The target is a YolD-like protein from Streptococcus.

Target sequence: MLIFSTDLAPVEKLHLLSQLYISQLKGCFVVKEKKQKTTIIGVVRELSPQTLSIRTNEEYRLIEVADILEIRLWEEGIYD

Starting binder: SRALLGHTADSEYNPEELEATQERIRRASAELLRSRSASLRRRRQEFLSGVEADFGRLFEAALRTGDEAELRRRQAARMKRFADELDAIIAANQ

Computed backbone of the complex, before any changes:
Amino acid sequence: MLIFSTDLAPVEKLHLLSQLYISQLKGCFVVKEKKQKTTIIGVVRELSPQTLSIRTNEEYRLIEVADILEIRLWEEGIYD
Amino acid sequence: SRALLGHTADSEYNPEELEATQERIRRASAELLRSRSASLRRRRQEFLSGVEADFGRLFEAALRTGDEAELRRRQAARMKRFADELDAIIAANQ
């Protein structure tokens, strides 16, 4: 069952992030950066109530939970 | 190298051991996702709710103490146990 949310309360964000962190499955995260939205695809490697680190293909991204706008499970090859 | 930078941190958990555990979990999680079995899907969801509750308690304790090193240690230990539990679920379904 995929989890998709576009209007996240802080408790719901931590719930979804915990599921991705626990499963170590790749996630797709839309993050607010100043004036733009950025999509990050990677695995949650560290998780705290305020911040997380995501391992992408090339680097670690340090992100504030409050800046996350969308969280999805990344599905390689299922939809293309 | 990354091993040198993290060797003596406040963690009893080295990066190589953590990564191996995370890779075990990732493989098992992917196998469970590929299964189209409705019963396995339900069992996975019920199991994950309990694991989430365990991690939630770790977060609450860390907020009270402010001890991030202890949080990371307990998270790593719980992930290692989770990897074993996932493997058992997959084996039982075969």
């Amino acid at each position: 069952m995929l989890i998709f949310s576009t209007d996240l309360a802080p408790v719901e964000k931590l719930h979804l992030l915990s599921q991705l962190y626990i499963s170590q499955l790749k996630g797709c995260f839309v993050v607010k950066e100043k004036k733009q939205k950025t999509t990050i695809i990677g695995v949650v490697r560290e998780l705290s109530p305020q911040t997380l680190s995501i391992r992408t293909n090339e680097e670690y991204r340090l992100i504030e939970v409050a800046d996350i706008l969308e969280i999805r499970l990344w599905e390689e090859g299922i939809y293309d | 190298s990354r091993a040198l930078l993290g060797h003596t941190a406040d963690s009893e958990y080295n990066p190589e051991e953590l990564e191996a555990t995370q890779e075990r979990i990732r493989r098992a999680s992917a196998e469970l996702l590929r299964s189209r079995s409705a019963s396995l899907r339900r069992r996975r969801q019920e199991f994950l709710s309990g694991v989430e509750a365990d991690f939630g308690r770790l977060f609450e304790a860390a907020l009270r103490t402010g001890d991030e090193a202890e949080l990371r240690r307990r998270q790593a230990a719980r992930m290692k146990r989770f990897a074993d539990e996932l493997d058992a679920i997959i084996a039982a379904n075969q």

All the structures and binding outcomes here are a model's predictions, and none was measured.

The first variant was Gln75→Asn, in the binder's third helix. The glutamine lay against the target's Tyr21 and hydrogen-bonded to the backbone of its Leu47. The change was predicted to impair binding severely, and the model could no longer place the binder reliably. Asparagine has the same amide on a chain one carbon shorter, so it may have fallen short of that backbone.

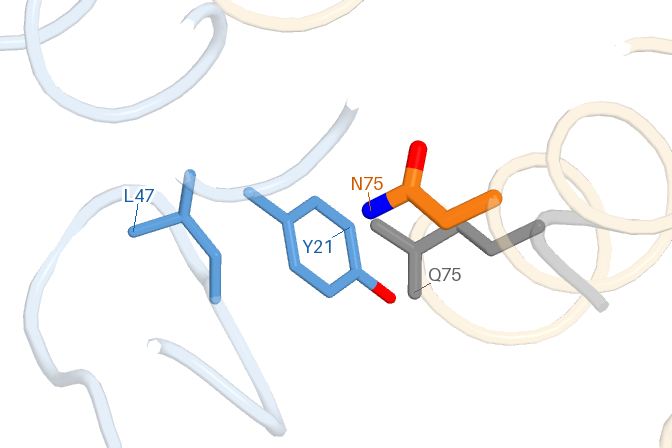
Gln75→Asn beside target Tyr21 and Leu47, with the old side chain in gray, the new one in orange and the target's residues in blue. These views use one predicted model apiece and draw its polar contacts as dashes; the text counts only contacts that most of the models share.

Arg41→Lys altered a residue in the binder's second helix that had no steady contact with the target. Against the template, the best design so far and at this point still the starting binder, predicted binding was about equivalent. Lysine kept the positive charge and also stayed clear of the target. The change was not kept.

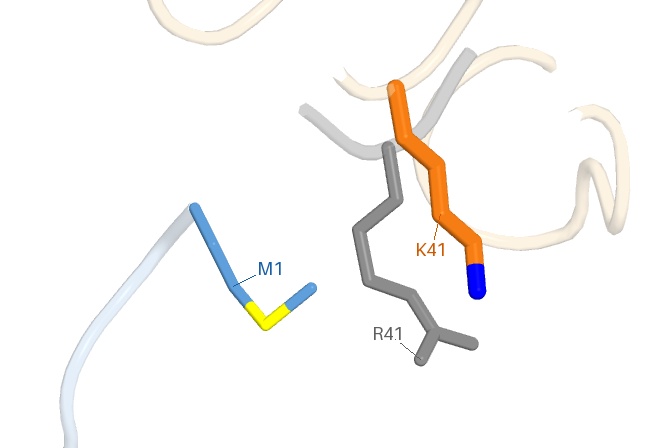
Arg41→Lys, shown with target Met1.

Next came Gln22→Phe + Leu33→Arg + Phe59→Tyr + Leu63→Val. The binder's Gln22 touched target Gln24 and hydrogen-bonded to target Arg45, while its Leu33 only grazed the target. Phe59 covered the target's Leu47, Ser48 and Pro49, and Leu63 met the same proline. Introducing these changes lowered predicted binding sharply and left no dependable pose. A lost hydrogen bond or a disturbed fit around the proline could be responsible, but no single change can be blamed.

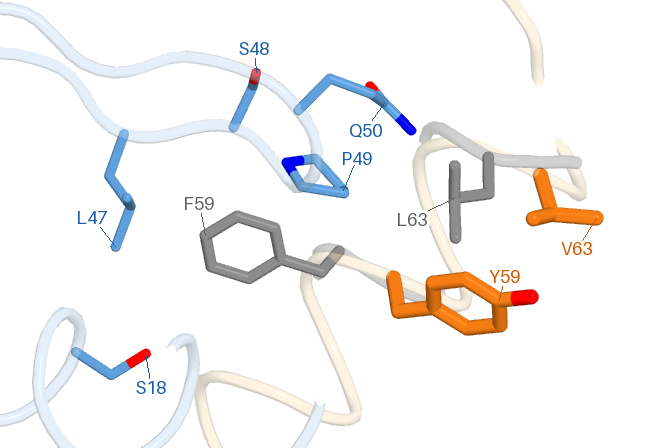
Phe59→Tyr + Leu63→Val, laid onto the template's pose, with target Ser18, Leu47, Ser48, Pro49 and Gln50.

Met79→Arg replaced a side chain in the third helix that rested on the target's Tyr21 and Ile22. This binder fell far below the template in predicted binding, with no convincing docked structure. Burying a charged group against those hydrophobic side chains was probably too costly.

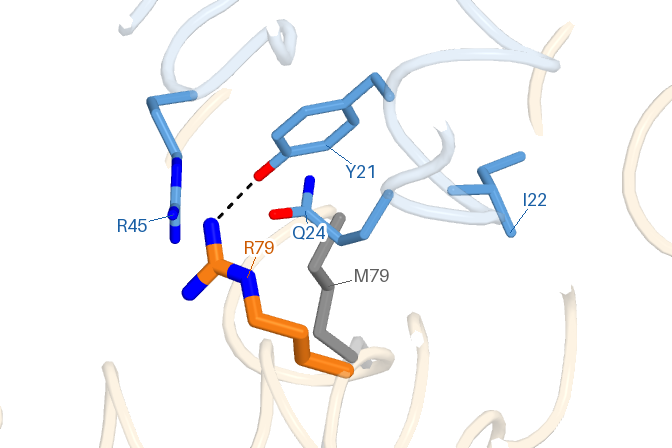
Met79→Arg with target Tyr21, Ile22, Gln24 and Arg45.

In Gln22→Arg + Ser29→Arg + Phe55→Leu + Arg72→Lys, all the old residues had contacts. Gln22 bonded to target Arg45, Ser29 bonded to the backbone of target Ser23, Phe55 sat on target Tyr21 and Ile22, and Arg72 formed a salt bridge with target Glu46. In the model, this looked like a step backward.

The pose shifted. Lys72 kept the salt bridge, Leu55 met target Ser18 and Ile22, and Arg29 bonded to the backbone of target Gln24. Arg22 paired with target Glu46, but both it and the binder's Arg26 lay close to the target's positive Arg45. That repulsion may have contributed, though the changes were tested together.

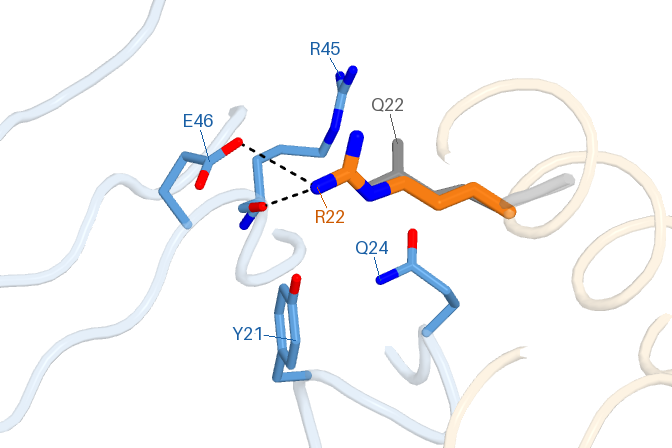
Gln22→Arg with target Tyr21, Gln24, Arg45 and Glu46.

Ile25→Leu + Phe55→Ile + Gln75→Asn + Phe82→Ile touched all three helices. Ile25 lay along target Ser23 and Gln24, both phenylalanines pressed on target Ile22, and Gln75 held the backbone of target Leu47. The set was predicted to weaken binding greatly, and no trustworthy pose emerged. Gln75→Asn had done as much alone, so this said little about the other changes.

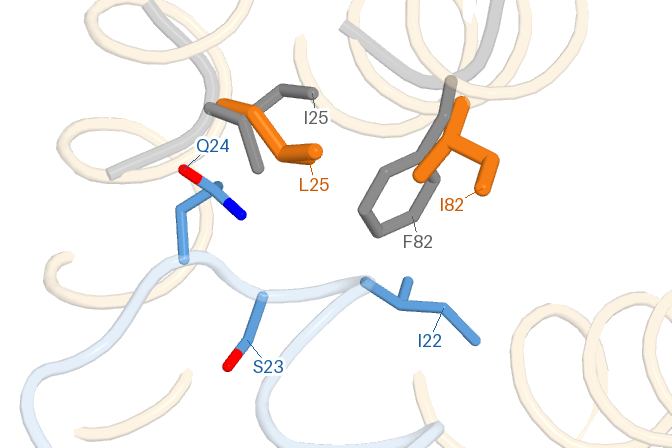
Ile25→Leu + Phe82→Ile with target Ile22, Ser23 and Gln24.

Val51→Ala trimmed a residue in the second helix that touched the target's Ile22. Compared with the template, predicted binding was far stronger, and this variant became the new template. Alanine still touched the isoleucine, and the binder's Phe47 now reached it too, although the binder's Met79 lost contact with it. The smaller side chain probably let the helix settle more comfortably around Ile22.

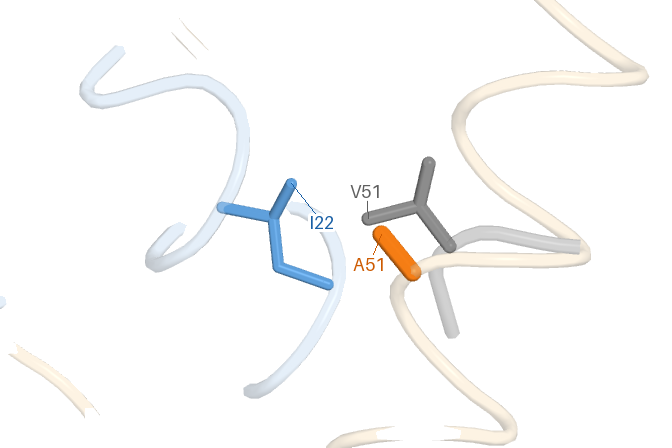
Val51→Ala next to target Ile22.

About a turn away, Leu48→Arg replaced a leucine that only brushed target Gln19 and Ile22. Introducing it cut predicted binding steeply. The arginine found no stable partner, and the binder's Glu52 lost its hydrogen bond to target His15. A long, charged side chain at the edge of the hydrophobic patch may have unsettled its neighbors.

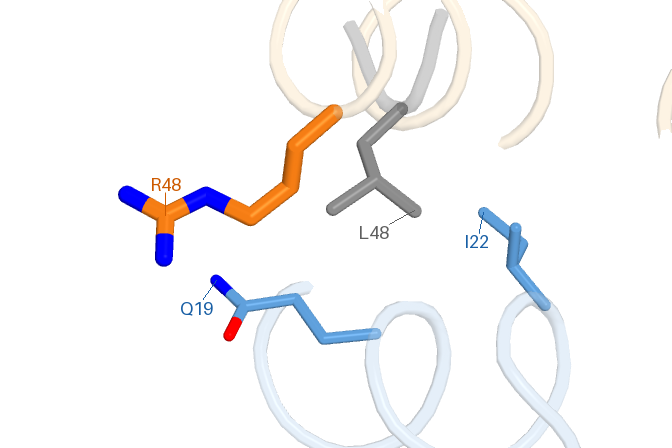
Leu48→Arg with target Gln19 and Ile22.

Glu19→Ser, in the first helix, removed a glutamate that made glancing contact with target Arg45. The resulting binder underperformed the template in predicted binding. Serine had no lasting contact with the target. The contacts explain little here, though serine is less favorable in a helix and gives up any attraction to the arginine.

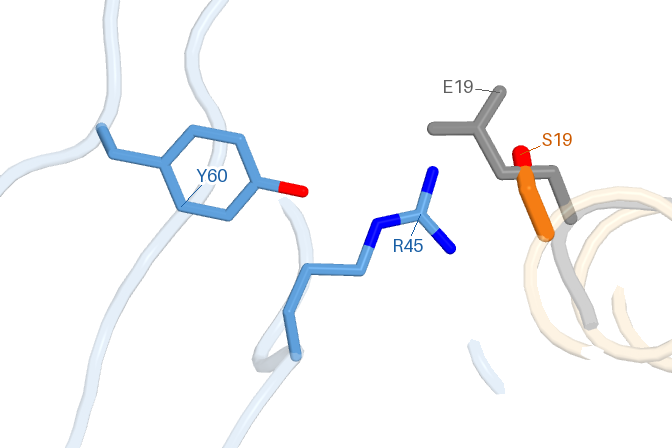
Glu19→Ser with target Arg45 and Tyr60.

Phe55→Leu was then tried alone, where the ring sat on target Tyr21 and Ile22. This mutant looked like an improvement in the prediction and took over as the template. Leucine kept those contacts and added target Ser18, while the binder's Phe59 picked up target Leu14 and Ser48. A smaller hydrophobic residue seemed to fit this spot better. The same change had appeared in an earlier, weaker variant, where its companions or the presence of Val51 may have masked the benefit.

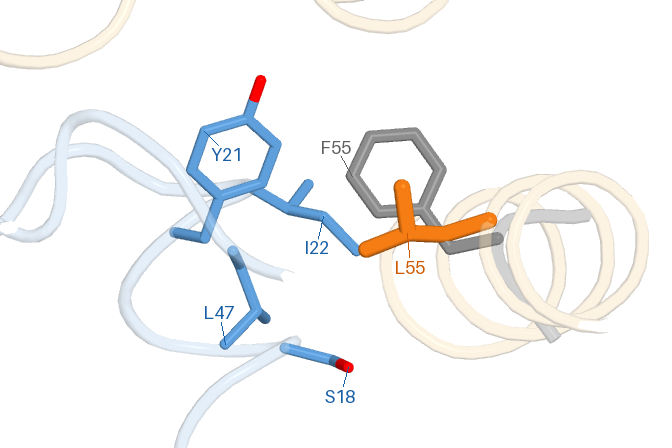
Phe55→Leu with target Ser18, Tyr21, Ile22 and Leu47.

The next variant was Ala30→Leu + Glu52→Val + Leu71→Phe + Met79→Leu. Ala30 hardly reached target Leu25, and Glu52 touched target Ser18 and hydrogen-bonded to target His15. Leu71 lay on target Ser48, and Met79 on target Tyr21 and Gln24. Together the changes were predicted to improve binding, and all were carried into the template.

Leu30 now packed against target Leu25, Val52 spanned target His15, Ser18 and Gln19, and Leu79 met target Tyr21 and Ile22. Phe71 made only faint contact. The binder's Gln22 and Arg26 also gained hydrogen bonds to the target's backbone. Better hydrophobic packing is a plausible reason, but the credit belongs to the group.

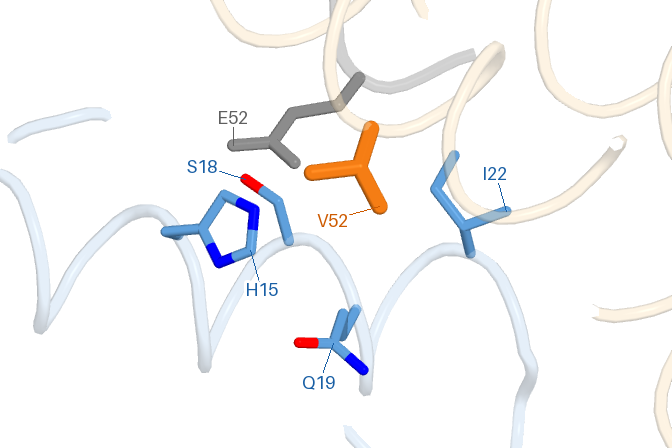
Glu52→Val with target His15, Ser18, Gln19 and Ile22.

Val52→His revisited the valine lying across target His15, Ser18 and Gln19. Set against the template, predicted binding was weaker. The histidine hydrogen-bonded to target His15 and Ser18, but the binder's Leu79 left target Ile22 and its Arg44 lost a salt bridge to target Glu76. The new hydrogen bonds apparently did not make up for the cost of fitting in a larger, polar ring.

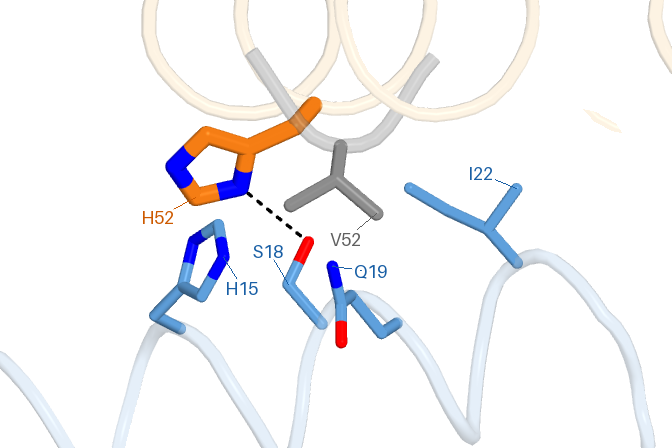
Val52→His with target His15, Ser18, Gln19 and Ile22.

Arg72→Leu changed a residue in the third helix that by now only skimmed target Leu47 and Ser48. Introducing the leucine reduced predicted binding by a wide margin. The pose moved, putting Leu72 against target Leu25, while the binder's Leu33 and Arg44 came away from target Glu76. The arginine's light contacts do not explain so large an effect, but an exposed hydrophobic residue may have encouraged a poorer way of docking.

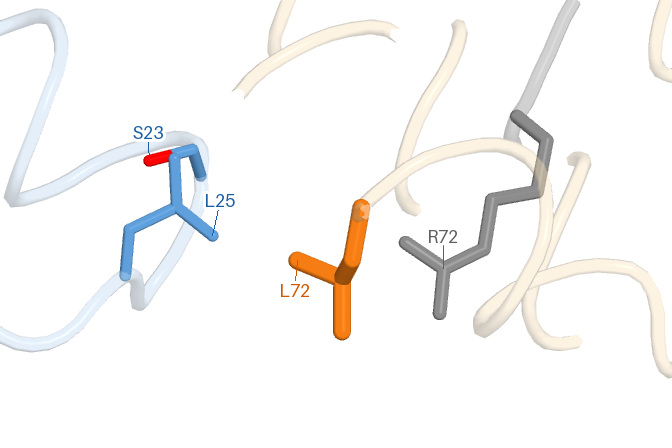
Arg72→Leu with target Ser23 and Leu25, the template binder laid onto the variant's pose.

Leu55→Pro fell in the middle of the second helix, where the leucine touched target Ser18 and Ile22. This binder trailed the template badly in predicted binding. The pose shifted, with the proline against target His15 and Ser18, and neither it nor the binder's Leu48 packed on target Ile22. Proline cannot donate a backbone hydrogen bond, so it probably distorted the helix as well as removing a useful side chain.

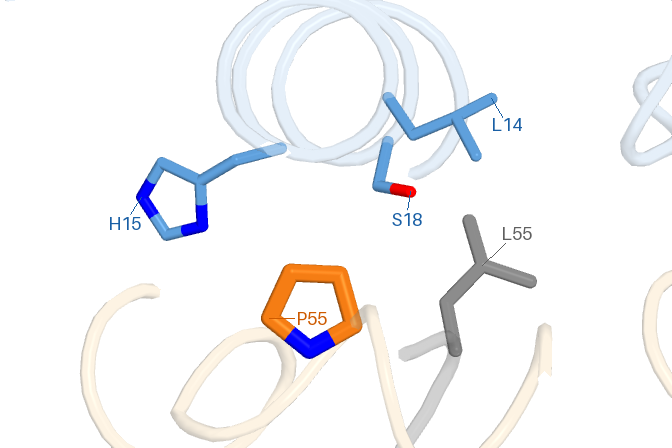
Leu55→Pro with target Leu14, His15 and Ser18, the template binder superimposed on the variant's pose.

Ile25→His replaced the first-helix residue lying along target Ser23 and Gln24. By the model's account, this mutant looked like a setback. Histidine kept target Gln24 and hydrogen-bonded to the backbone of target Ile22, but it stopped packing on Ser23, and the binder's Leu33 and Arg44 again lost target Glu76. Isoleucine's shape probably suited this surface better than a polar ring did.

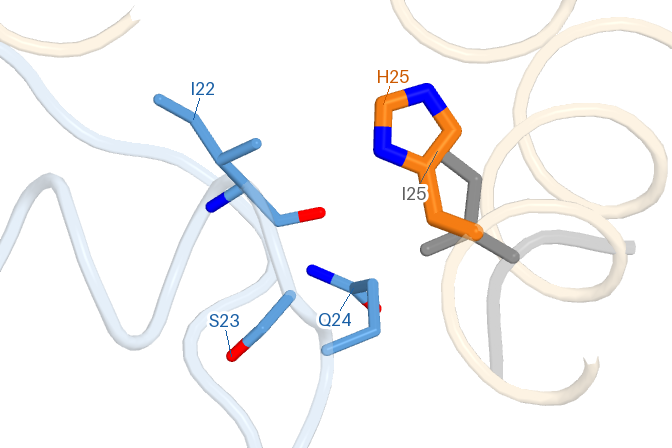
Ile25→His with target Ile22, Ser23 and Gln24.

Leu18→Met + Glu19→Gln + Gln45→Met + Leu63→Gln mostly concerned the binder's fringes. Leu63 touched target Pro49, while the other three residues had faint or no steady contact. The set was predicted to make little difference to binding and was not adopted. All the new side chains only grazed the target, and the binder's Leu48 gained target Ser23. These positions seemed tolerant, though opposing effects could have canceled. Position 19 lost its charge here too, so charge alone may not explain the earlier serine result.

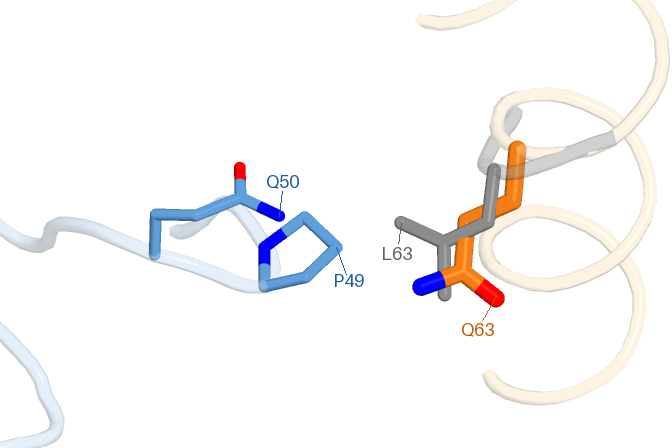
Leu63→Gln with target Pro49 and Gln50.

Ser49→Thr + Ala51→Val + Val52→Ala + Arg72→Lys centered on the second helix. Ala51 touched target Ile22, and Val52 covered target His15, Ser18 and Gln19, while Ser49 and Arg72 had little or no contact. Relative to the template, predicted binding was far weaker. Val51 still met target Ile22, Ala52 gave up the valine's packing, and Thr49 and Lys72 held no steady contacts. The binder's Arg26 also lost its bonds to target Gln24 and Glu75. Restoring Val51 undid a large earlier gain and is a natural suspect, although this variant did not isolate it.

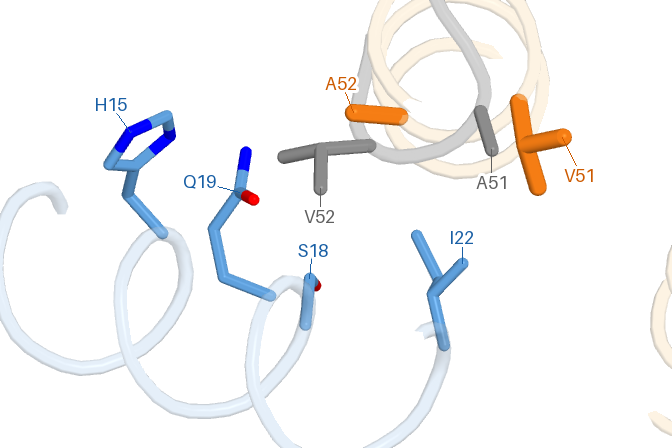
Val52→Ala + Ala51→Val with target His15, Ser18, Gln19 and Ile22.

The best design overall carried Ala30→Leu + Val51→Ala + Glu52→Val + Phe55→Leu + Leu71→Phe + Met79→Leu. It was predicted to bind far better than the starting binder, with a confidently modelled interface.

Final binder: SRALLGHTADSEYNPEELEATQERIRRASLELLRSRSASLRRRRQEFLSGAVADLGRLFEAALRTGDEAEFRRRQAARLKRFADELDAIIAANQ

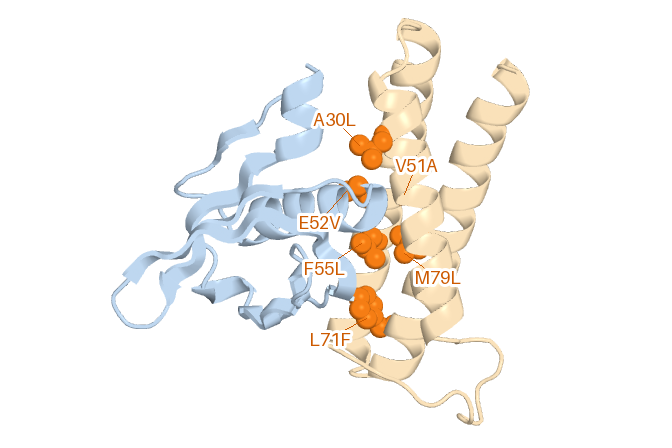
The final complex, with the target in pale blue, the binder in pale orange and the side chains that differ from the start as orange spheres.

For this target, the predictions favor a well-fitted hydrophobic pocket around its Ile22 and neighboring Tyr21. The binder built that pocket from Leu48, Ala51, Leu55, Leu79 and Phe82, and the clearest gains came from going smaller, to alanine at 51 and leucine at 55. Around it, the binder's Val52 lay on the target's helix, Ile25 followed target Ser23 and Gln24, Leu30 and Leu33 met target Leu25, and Phe59 covered the target from Leu47 to Pro49.

Among polar residues, the predictions favor the full reach of glutamine at binder position 75, bonded to the backbone of target Leu47. The final model also had the binder's Gln22, Arg26 and Ser29 bonded to the target's backbone, its Arg26 and Arg44 paired with target Glu75 and Glu76, and its Arg34 bonded to target Tyr79, though none of these was tested alone.

The predictions argue against arginine at binder positions 48 and 79, proline at 55, histidine at 25 and 52, serine at 19 and leucine at 72. An added hydrogen bond did not guarantee better predicted binding, and even residues that hardly touched the target were not always safe to change.